# The interface between a minibinder and a RelE/ParE family toxin

The starting design was an 82-residue minibinder with the sequence: GSKRYSYEYLVRIIVEDLDDEEEYLAVNFIVESDEPISDEEAKRRALERLENGDFDYEPPDDVNKESFKPKNVVLIMVVQIQ

Its target was a type II toxin-antitoxin system RelE/ParE family toxin from the Chryseobacterium group, or possibly one domain of it: MKNRIDFSPFVKTDLKEIKDWYQKINKTLVDRFFKEFENETQLLSQNPLSKEVKYKDCRISYLKNFPFGIHYKYFDSDNSILIIWYLSRIKKS

Co-folded model of the target and the binder:
Amino acid sequence: MKNRIDFSPFVKTDLKEIKDWYQKINKTLVDRFFKEFENETQLLSQNPLSKEVKYKDCRISYLKNFPFGIHYKYFDSDNSILIIWYLSRIKKS
Amino acid sequence: GSKRYSYEYLVRIIVEDLDDEEEYLAVNFIVESDEPISDEEAKRRALERLENGDFDYEPPDDVNKESFKPKNVVLIMVVQIQ
Repeated sequence: MKNRIDFSPFVKTDLKEIKDWYQKINKTLVDRFFKEFENETQLLSQNPLSKEVKYKDCRISYLKNFPFGIHYKYFDSDNSILIIWYLSRIKKS
Repeated sequence: GSKRYSYEYLVRIIVEDLDDEEEYLAVNFIVESDEPISDEEAKRRALERLENGDFDYEPPDDVNKESFKPKNVVLIMVVQIQ
């Protein structure tokens, strides 16, 4: 069973920053990052309780090949997941 | 029960790491309140917590938390808890 995935405005900004950063290094990294990110959010959609609560009802899922943790909340009443943020470092332009 | 906070203000603070020429650090806070508060008050509370080292989650382990210098404070989202 899949739960609905919602994204906070932070996530849109974070994804743009990561895309811009990896494009400067290697465009293949952009594709690999988004694939791993999407795969992880799909796994969370199937089992949102797979990670323990870390703070204030938030849970964190870390990507395996990238140094990012996906912070999210699970809303049992709505069968939904809110992806809040995941970026802790932002490259200086 | 009524022990849960009614509102969560999701605030991002961009800090300058004085020892790192290549990156800013984003430190995110959830400011909890039983009543609605202004955007500015939520930001002020998040900044106060940053200054006091009162983090919701562990920041990256290779940074000196004591040398953080806030550059930008943004309120991103309000979540109403029922």

All structures and binding outcomes described here were computed, and none was measured.

The binder's second strand ran alongside the target's C-terminal segment, with binder Glu22, Tyr24 and Ala26 forming backbone hydrogen bonds to target Lys92, Ile90 and Ser88, respectively. From the binder's first strand, Glu8 paired with target Lys73, while Arg12 lay against target Phe10 and paired with target Asp14. The third strand covered target Pro9, Phe10, Phe75 and Leu82, and a binder loop carrying Asp56 and Tyr57 rested on target Tyr55.

## The long loop and the third strand

The first design combined the loop mutations Asp56→Val and Val63→Trp, and was predicted to bind less well than the starting design. Valine at position 56 still met target Tyr55 but could not replace the salt bridge to target Lys56. Binder Trp63 lay against target Ser88 and Arg89, where valine had only grazed the arginine. The pose also shifted, making the cause hard to assign. The starting design remained the incumbent, the best so far and the parent of the next design.

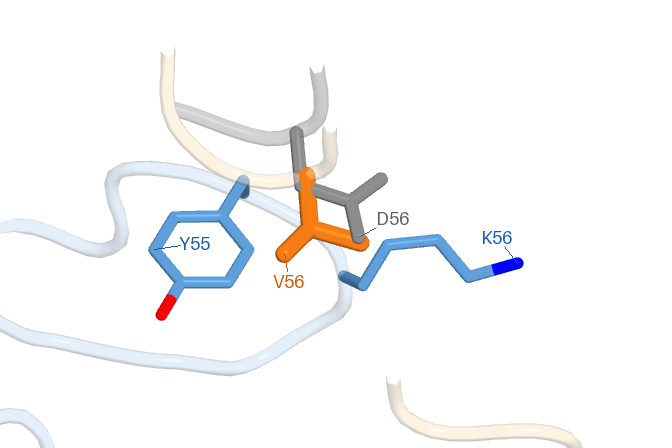
Asp56→Val beside target Tyr55 and Lys56, with the old side chain gray, the new one orange and target residues blue. Dashes in these pictures mark polar contacts in a single prediction; the text follows the consensus of the predictions, so the two can differ.

The binder bearing Arg4→Lys and Met77→Glu was predicted to engage the target far more tightly than the incumbent did, and both mutations were carried forward. Binder position 4, in a loop, had no lasting contact in either form. On the third strand, Met77 had touched target Ser8 and Leu82, whereas glutamate lay against target Phe10. Binder Leu10 also reached that ring, and binder Tyr57 reached target Ile60. This rearranged packing may explain the gain, although neither mutation was tested alone.

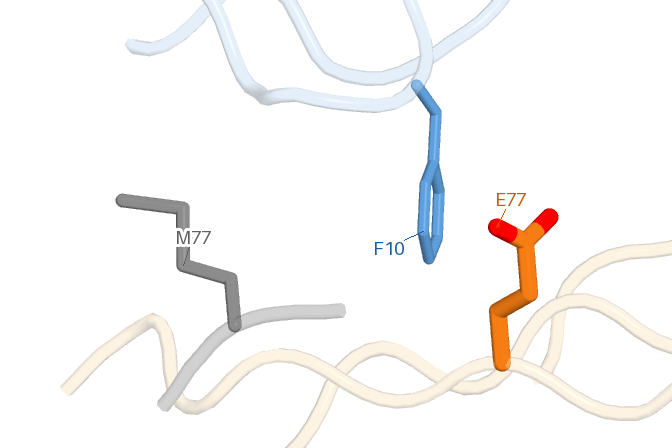
Met77→Glu near target Phe10, with the old binder laid onto the new pose.

Predicted affinity for the target fell after Glu40→Asp and Tyr57→Gln, and the pair was set aside. Position 40, on the binder's helix, made no stable contact before or after. Binder Tyr57 had touched target Tyr55, Ile60 and His71 and hydrogen-bonded to target Tyr62, but glutamine kept only the first of these partners. In this design, nothing appeared to compensate for the ring's broad contact surface.

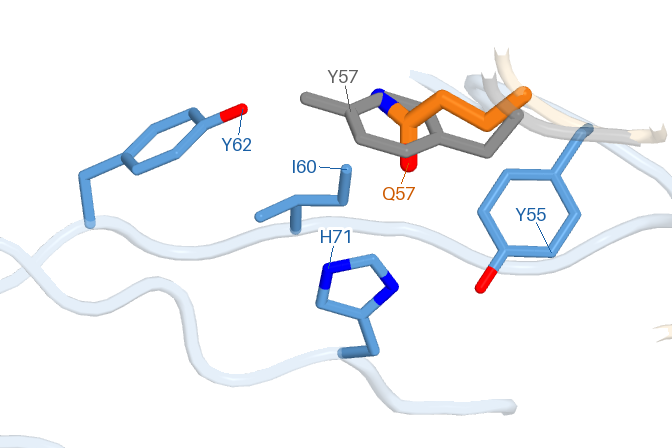
Tyr57→Gln among target Tyr55, Ile60, Tyr62 and His71.

## The sheet and its adjoining loops

Computed affinity after Ala26→Gln and Asn28→Trp, both on the second strand, stood below that of the incumbent. Binder Gln26 retained the backbone bond to target Ser88, added hydrogen bonds to target Asp14 and the Leu87 backbone, and touched target Ile90. Binder position 28 exchanged target Trp85 for Phe10. The added contacts did not explain the decline, though two larger side chains may have been hard to accommodate beside the paired strands.

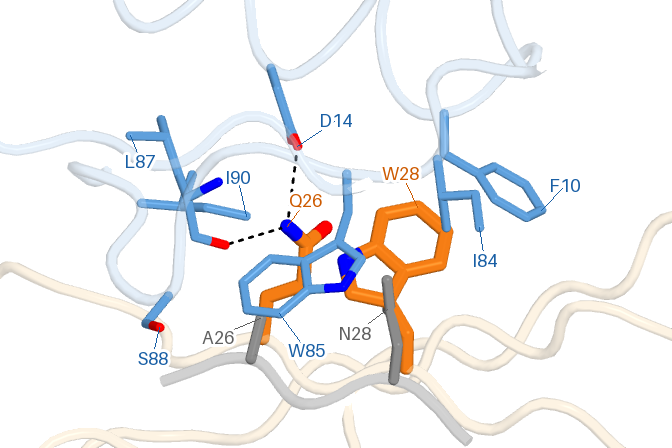
Ala26→Gln and Asn28→Trp with target Phe10, Asp14, Trp85, Leu87, Ser88 and Ile90.

For Glu22→Asp with Gln82→Asp, the prediction was weaker binding. The binder's loop residue 22 kept its bond to target Lys92, as a backbone interaction can when the side chain changes. At the end of the third strand, Gln82 had rested on target Phe75, whereas aspartate found no regular partner. A short, charged side chain may have been a poor match for that ring.

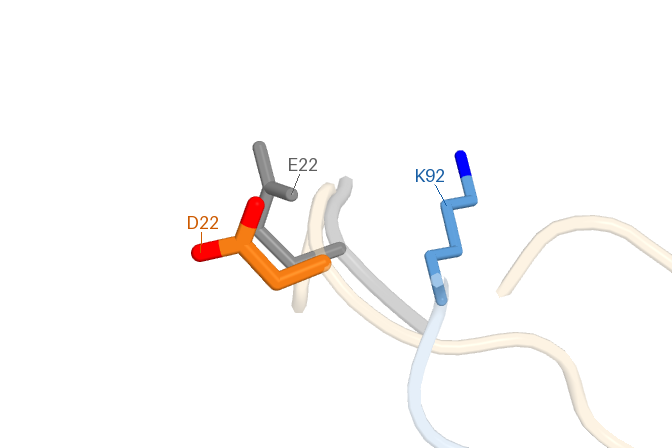
Glu22→Asp next to target Lys92.

The binder carrying the first-strand mutations Glu8→Tyr and Glu16→Trp was modelled as holding the target far less tightly than the incumbent did. The glutamates had formed salt bridges with target Lys73 and Lys92, respectively. Tyrosine only brushed target Asp57 and Lys73, and tryptophan lay along target Lys92 without balancing its charge. Binder Tyr57 also lost target Ile60 and Tyr62. Removing both acids from a lysine-bearing surface was a likely cause.

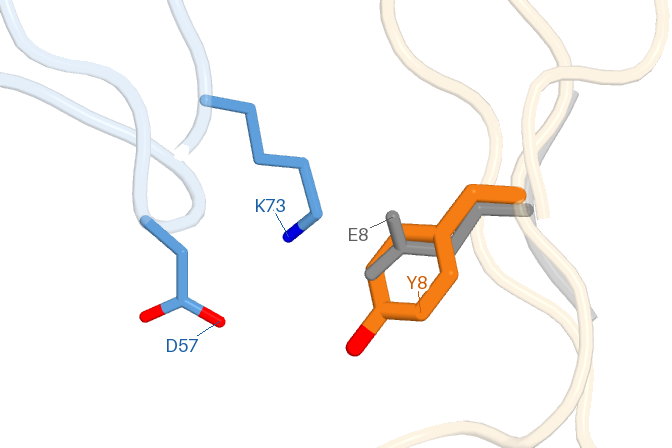
Glu8→Tyr near target Asp57 and Lys73.

Expected affinity was reduced after Ile14→Val and Tyr57→Leu. On the binder's first strand, valine preserved the contact with target Ile90. In the loop, leucine met only target Tyr55, giving up target Ile60, His71 and the hydrogen bond to Tyr62. The resemblance to the earlier glutamine design suggested that hydrophobicity alone could not stand in for tyrosine's reach and hydroxyl group.

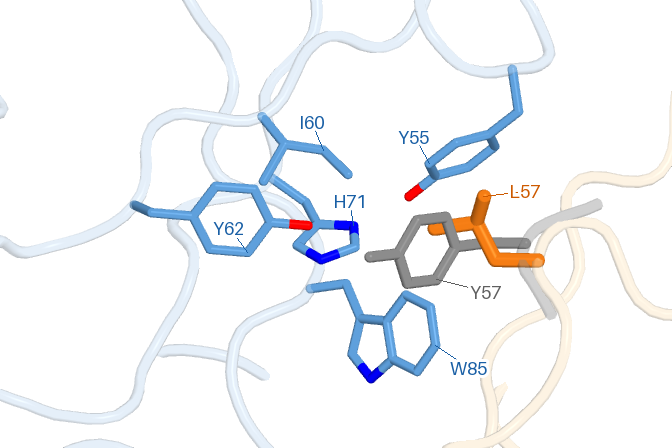
Tyr57→Leu among target Tyr55, Ile60, Tyr62, His71 and Trp85.

With Val63→Asp and Gln82→Tyr, predicted affinity lay below the incumbent's. Tyrosine met target Phe75, as glutamine had, while aspartate lost valine's marginal contact with target Arg89. Binder Asp62 lost its salt bridge to that arginine, and binder Tyr57 parted from target Ile60 and Tyr62. Placing a second acid beside Asp62 may have disturbed the binder's loop.

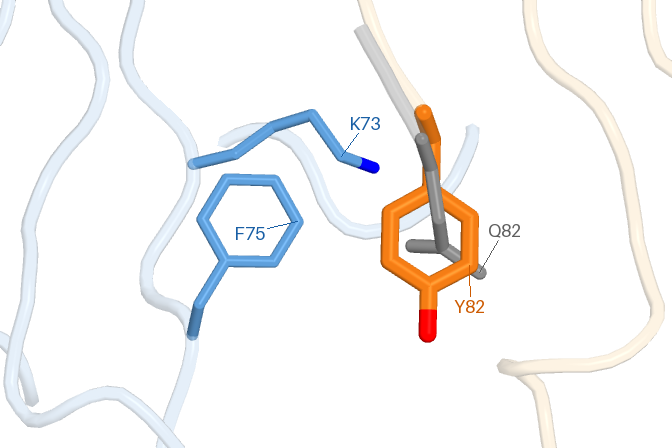
Gln82→Tyr beside target Lys73 and Phe75.

Arg12→Met and Glu22→Arg were examined together, and the prediction was a large loss of binding. Binder Arg12 had engaged target Phe10 and Asp14, and binder Glu22 had bonded to the backbone of target Lys92. The variant could not be placed reliably, so its contacts were unknown. Methionine cannot form a salt bridge, and the new arginine might have been repelled by the target's basic C-terminus.

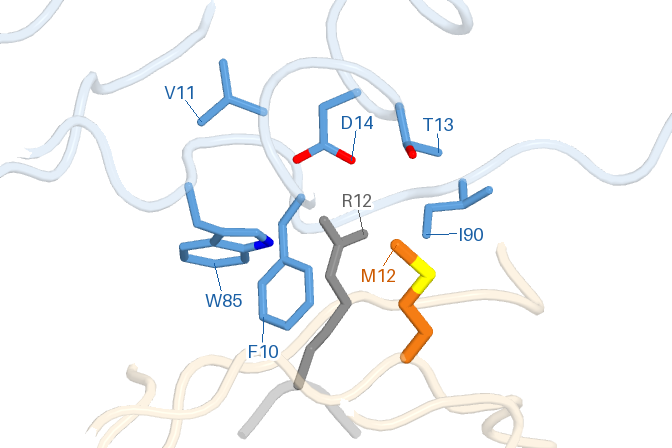
Arg12→Met laid onto the earlier design's pose, near target Phe10, Asp14, Trp85 and Ile90.

The binder bearing Glu16→Arg and Val78→Phe was predicted to engage the target less tightly than the incumbent did. Reversing the charge at binder position 16 removed the salt bridge to target Lys92, a plausible source of the decline. On the third strand, phenylalanine only skimmed target Phe10, just as valine had, and binder Gln82 lost touch with target Phe75.

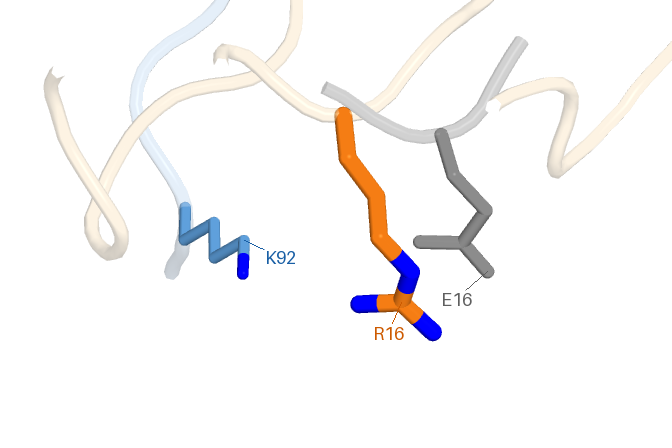
Glu16→Arg near target Lys92.

## The loop facing target Tyr55

Computed affinity dropped sharply after Asp56→Gly and Ile81→Met. Binder Asp56 had touched target Tyr55 and paired with target Lys56, while Ile81, on the third strand, had rested against target Leu82. No dependable arrangement of the new complex emerged. Glycine would remove the charge pair and could loosen the loop, but its effect could not be separated from that of methionine.

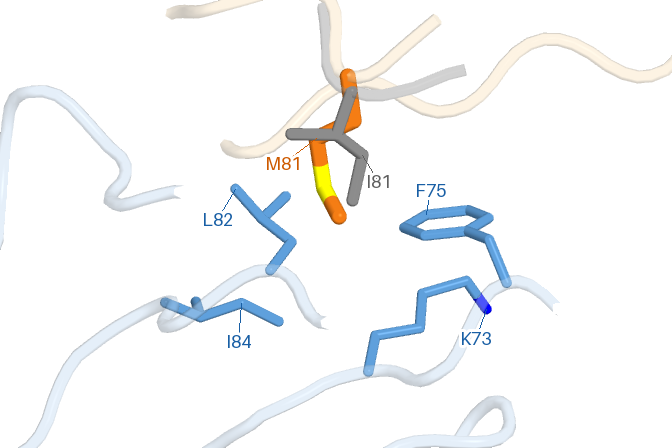
Ile81→Met laid onto the earlier design's pose, beside target Lys73, Phe75, Leu82 and Ile84.

Predicted affinity after Tyr57→Gln and Pro59→Leu stood above that of the incumbent, which this design replaced. Glutamine gave up target Ile60, Tyr62 and His71 but kept Tyr55, and gained both packing and a backbone hydrogen bond with target Tyr86. Leucine only grazed target Tyr86 and Leu87, where proline had made no lasting contact. Binder Asn28 gained hydrogen bonds to the backbone of target Trp85 and Tyr86, and binder Pro60 settled against target Leu87.

The same glutamine had fared worse alongside Glu40→Asp, with the proline still present. Removing that rigid residue may have let the loop resettle and the strand pairing extend, although Pro59→Leu was never tested alone.

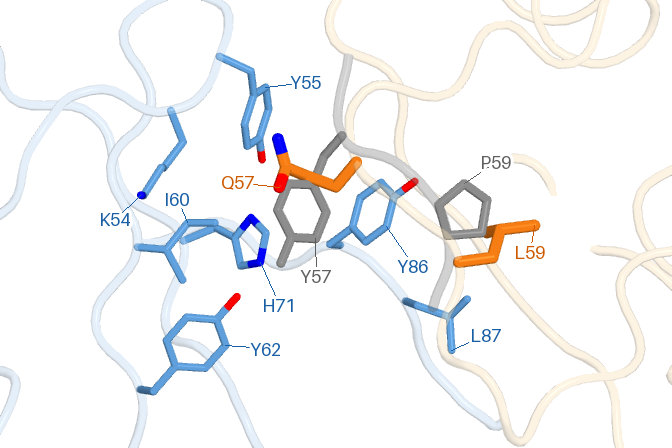
Tyr57→Gln and Pro59→Leu with target Tyr55, Ile60, Tyr62, His71, Tyr86 and Leu87.

## The first two strands and the target's C-terminal segment

For Arg12→Val with Asp17→Asn, the prediction was much weaker binding than that of the new incumbent. Binder Arg12 had covered target Phe10 and paired with target Asp14, while Asp17, in the following loop, had paired with target Arg89. Neither neutral replacement could sustain a salt bridge. This may explain the loss, but the variant's placement was too uncertain to show its contacts.

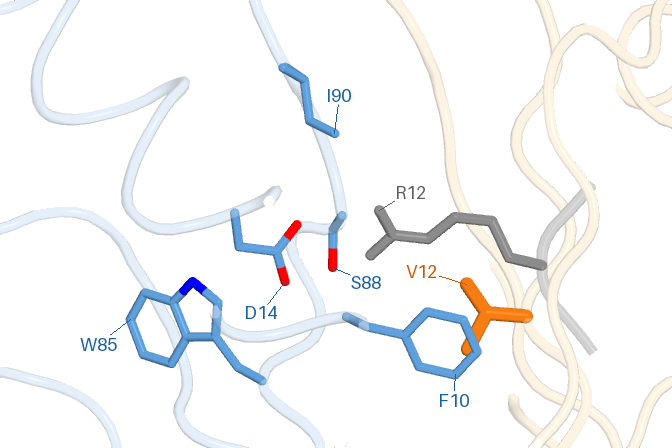
Arg12→Val with target Phe10, Asp14, Trp85, Ser88 and Ile90.

The binder carrying the second-strand mutations Leu25→Asn and Glu32→Gln was expected to hold the target far less tightly than the incumbent did. Asparagine traded leucine's packing against target Arg89 for a hydrogen bond to the backbone of target Ser88. Binder position 32 still touched target Lys56, though without its charge. Binder Tyr24 lost its packing with target Ile90, and binder Asn28 lost both its packing with target Trp85 and its backbone bond to target Tyr86, suggesting a looser fit along the strand.

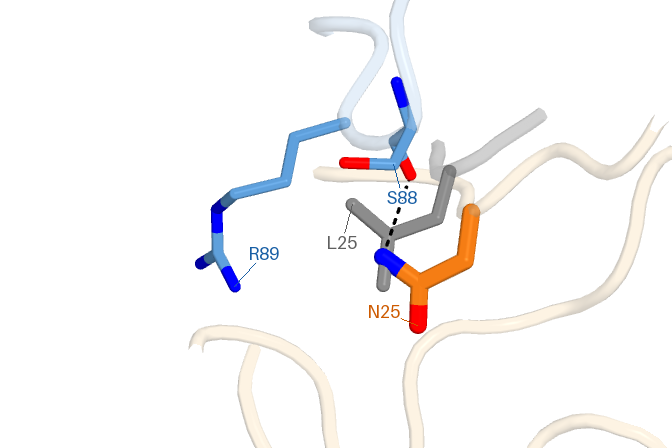
Leu25→Asn beside target Ser88 and Arg89.

Modelled affinity was greatly reduced after Arg12→Glu and Val27→Ile. Isoleucine, on the second strand, kept valine's contact with target Tyr86. Glutamate still lay against target Phe10 but brought a negative charge close to target Asp14, where a salt bridge had been. Binder Asp17 and Glu23 also lost their salt bridges to target Arg89. The charge reversal seemed the likelier cause.

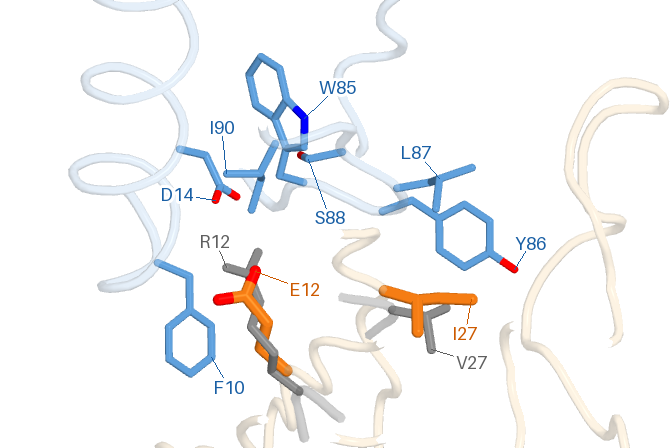
Arg12→Glu and Val27→Ile with target Phe10, Asp14, Trp85 and Tyr86.

After Glu23→Tyr and Glu32→Thr, predicted affinity stood far below the incumbent's. Toward opposite ends of the binder's second strand, Glu23 had formed a salt bridge with target Arg89 and Glu32 had lain against target Lys56. The variant yielded no trustworthy model of the complex, so a loss of charge complementarity could only be inferred.

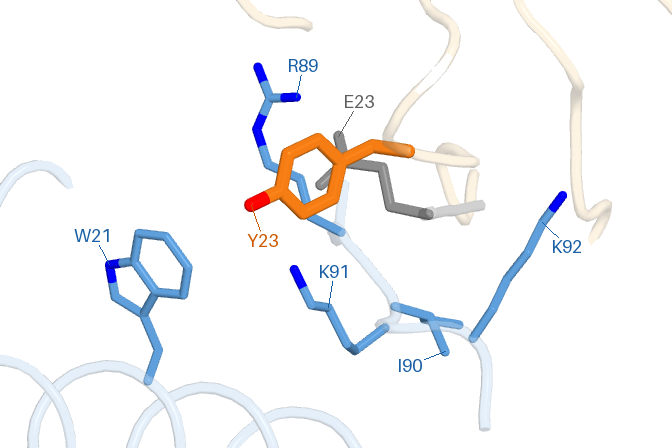
Glu23→Tyr laid onto the earlier design's pose, near target Trp21, Arg89, Ile90, Lys91 and Lys92.

## The interface as a whole

The best design carried Arg4→Lys, Tyr57→Gln, Pro59→Leu and Met77→Glu. It was predicted to bind far better than the starting design, through a confidently modelled interface.

Its sequence was: GSKKYSYEYLVRIIVEDLDDEEEYLAVNFIVESDEPISDEEAKRRALERLENGDFDQELPDDVNKESFKPKNVVLIEVVQIQ

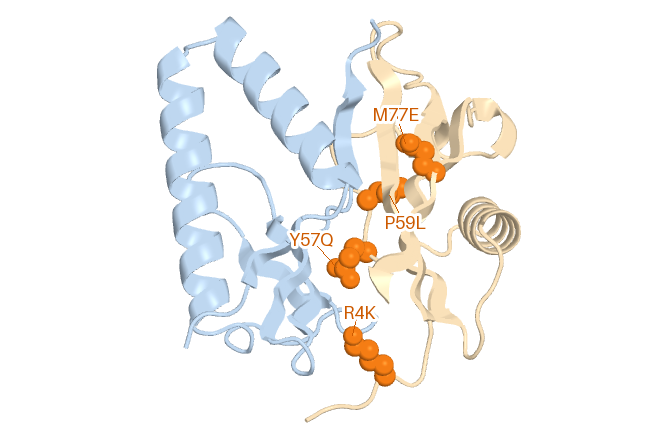
The final complex, with the target pale blue, the binder pale orange and side chains that differ from the start as orange spheres.

Because mutations came in pairs, preferences at single positions remained inferences. The predictions favored a binder whose residues 22, 24, 26 and 28 paired with the target backbone from Lys92 back to Tyr86, with a hydrophobic Leu25 and a compact Ala26 and Asn28. They also favored arginine at binder position 12, where it could both cover target Phe10 and pair with target Asp14. Every design that replaced it fared far worse.

Around this core, the predictions favored acids facing the target's basic residues: binder Glu8 toward Lys73, Glu16 toward Lys92, Asp17, Glu23 and Asp62 toward Arg89, and Glu32 and Asp56 toward Lys56. Glutamate was preferred to methionine at binder position 77, at least alongside Lys4. In the binder's loop, Tyr57 did best while Pro59 remained, but Gln57 with Leu59 did better still. The predictions argued against neutralizing or reversing the paired charges, enlarging positions 26 and 28 together, or adding acids that found no partner, as at positions 63 and 82.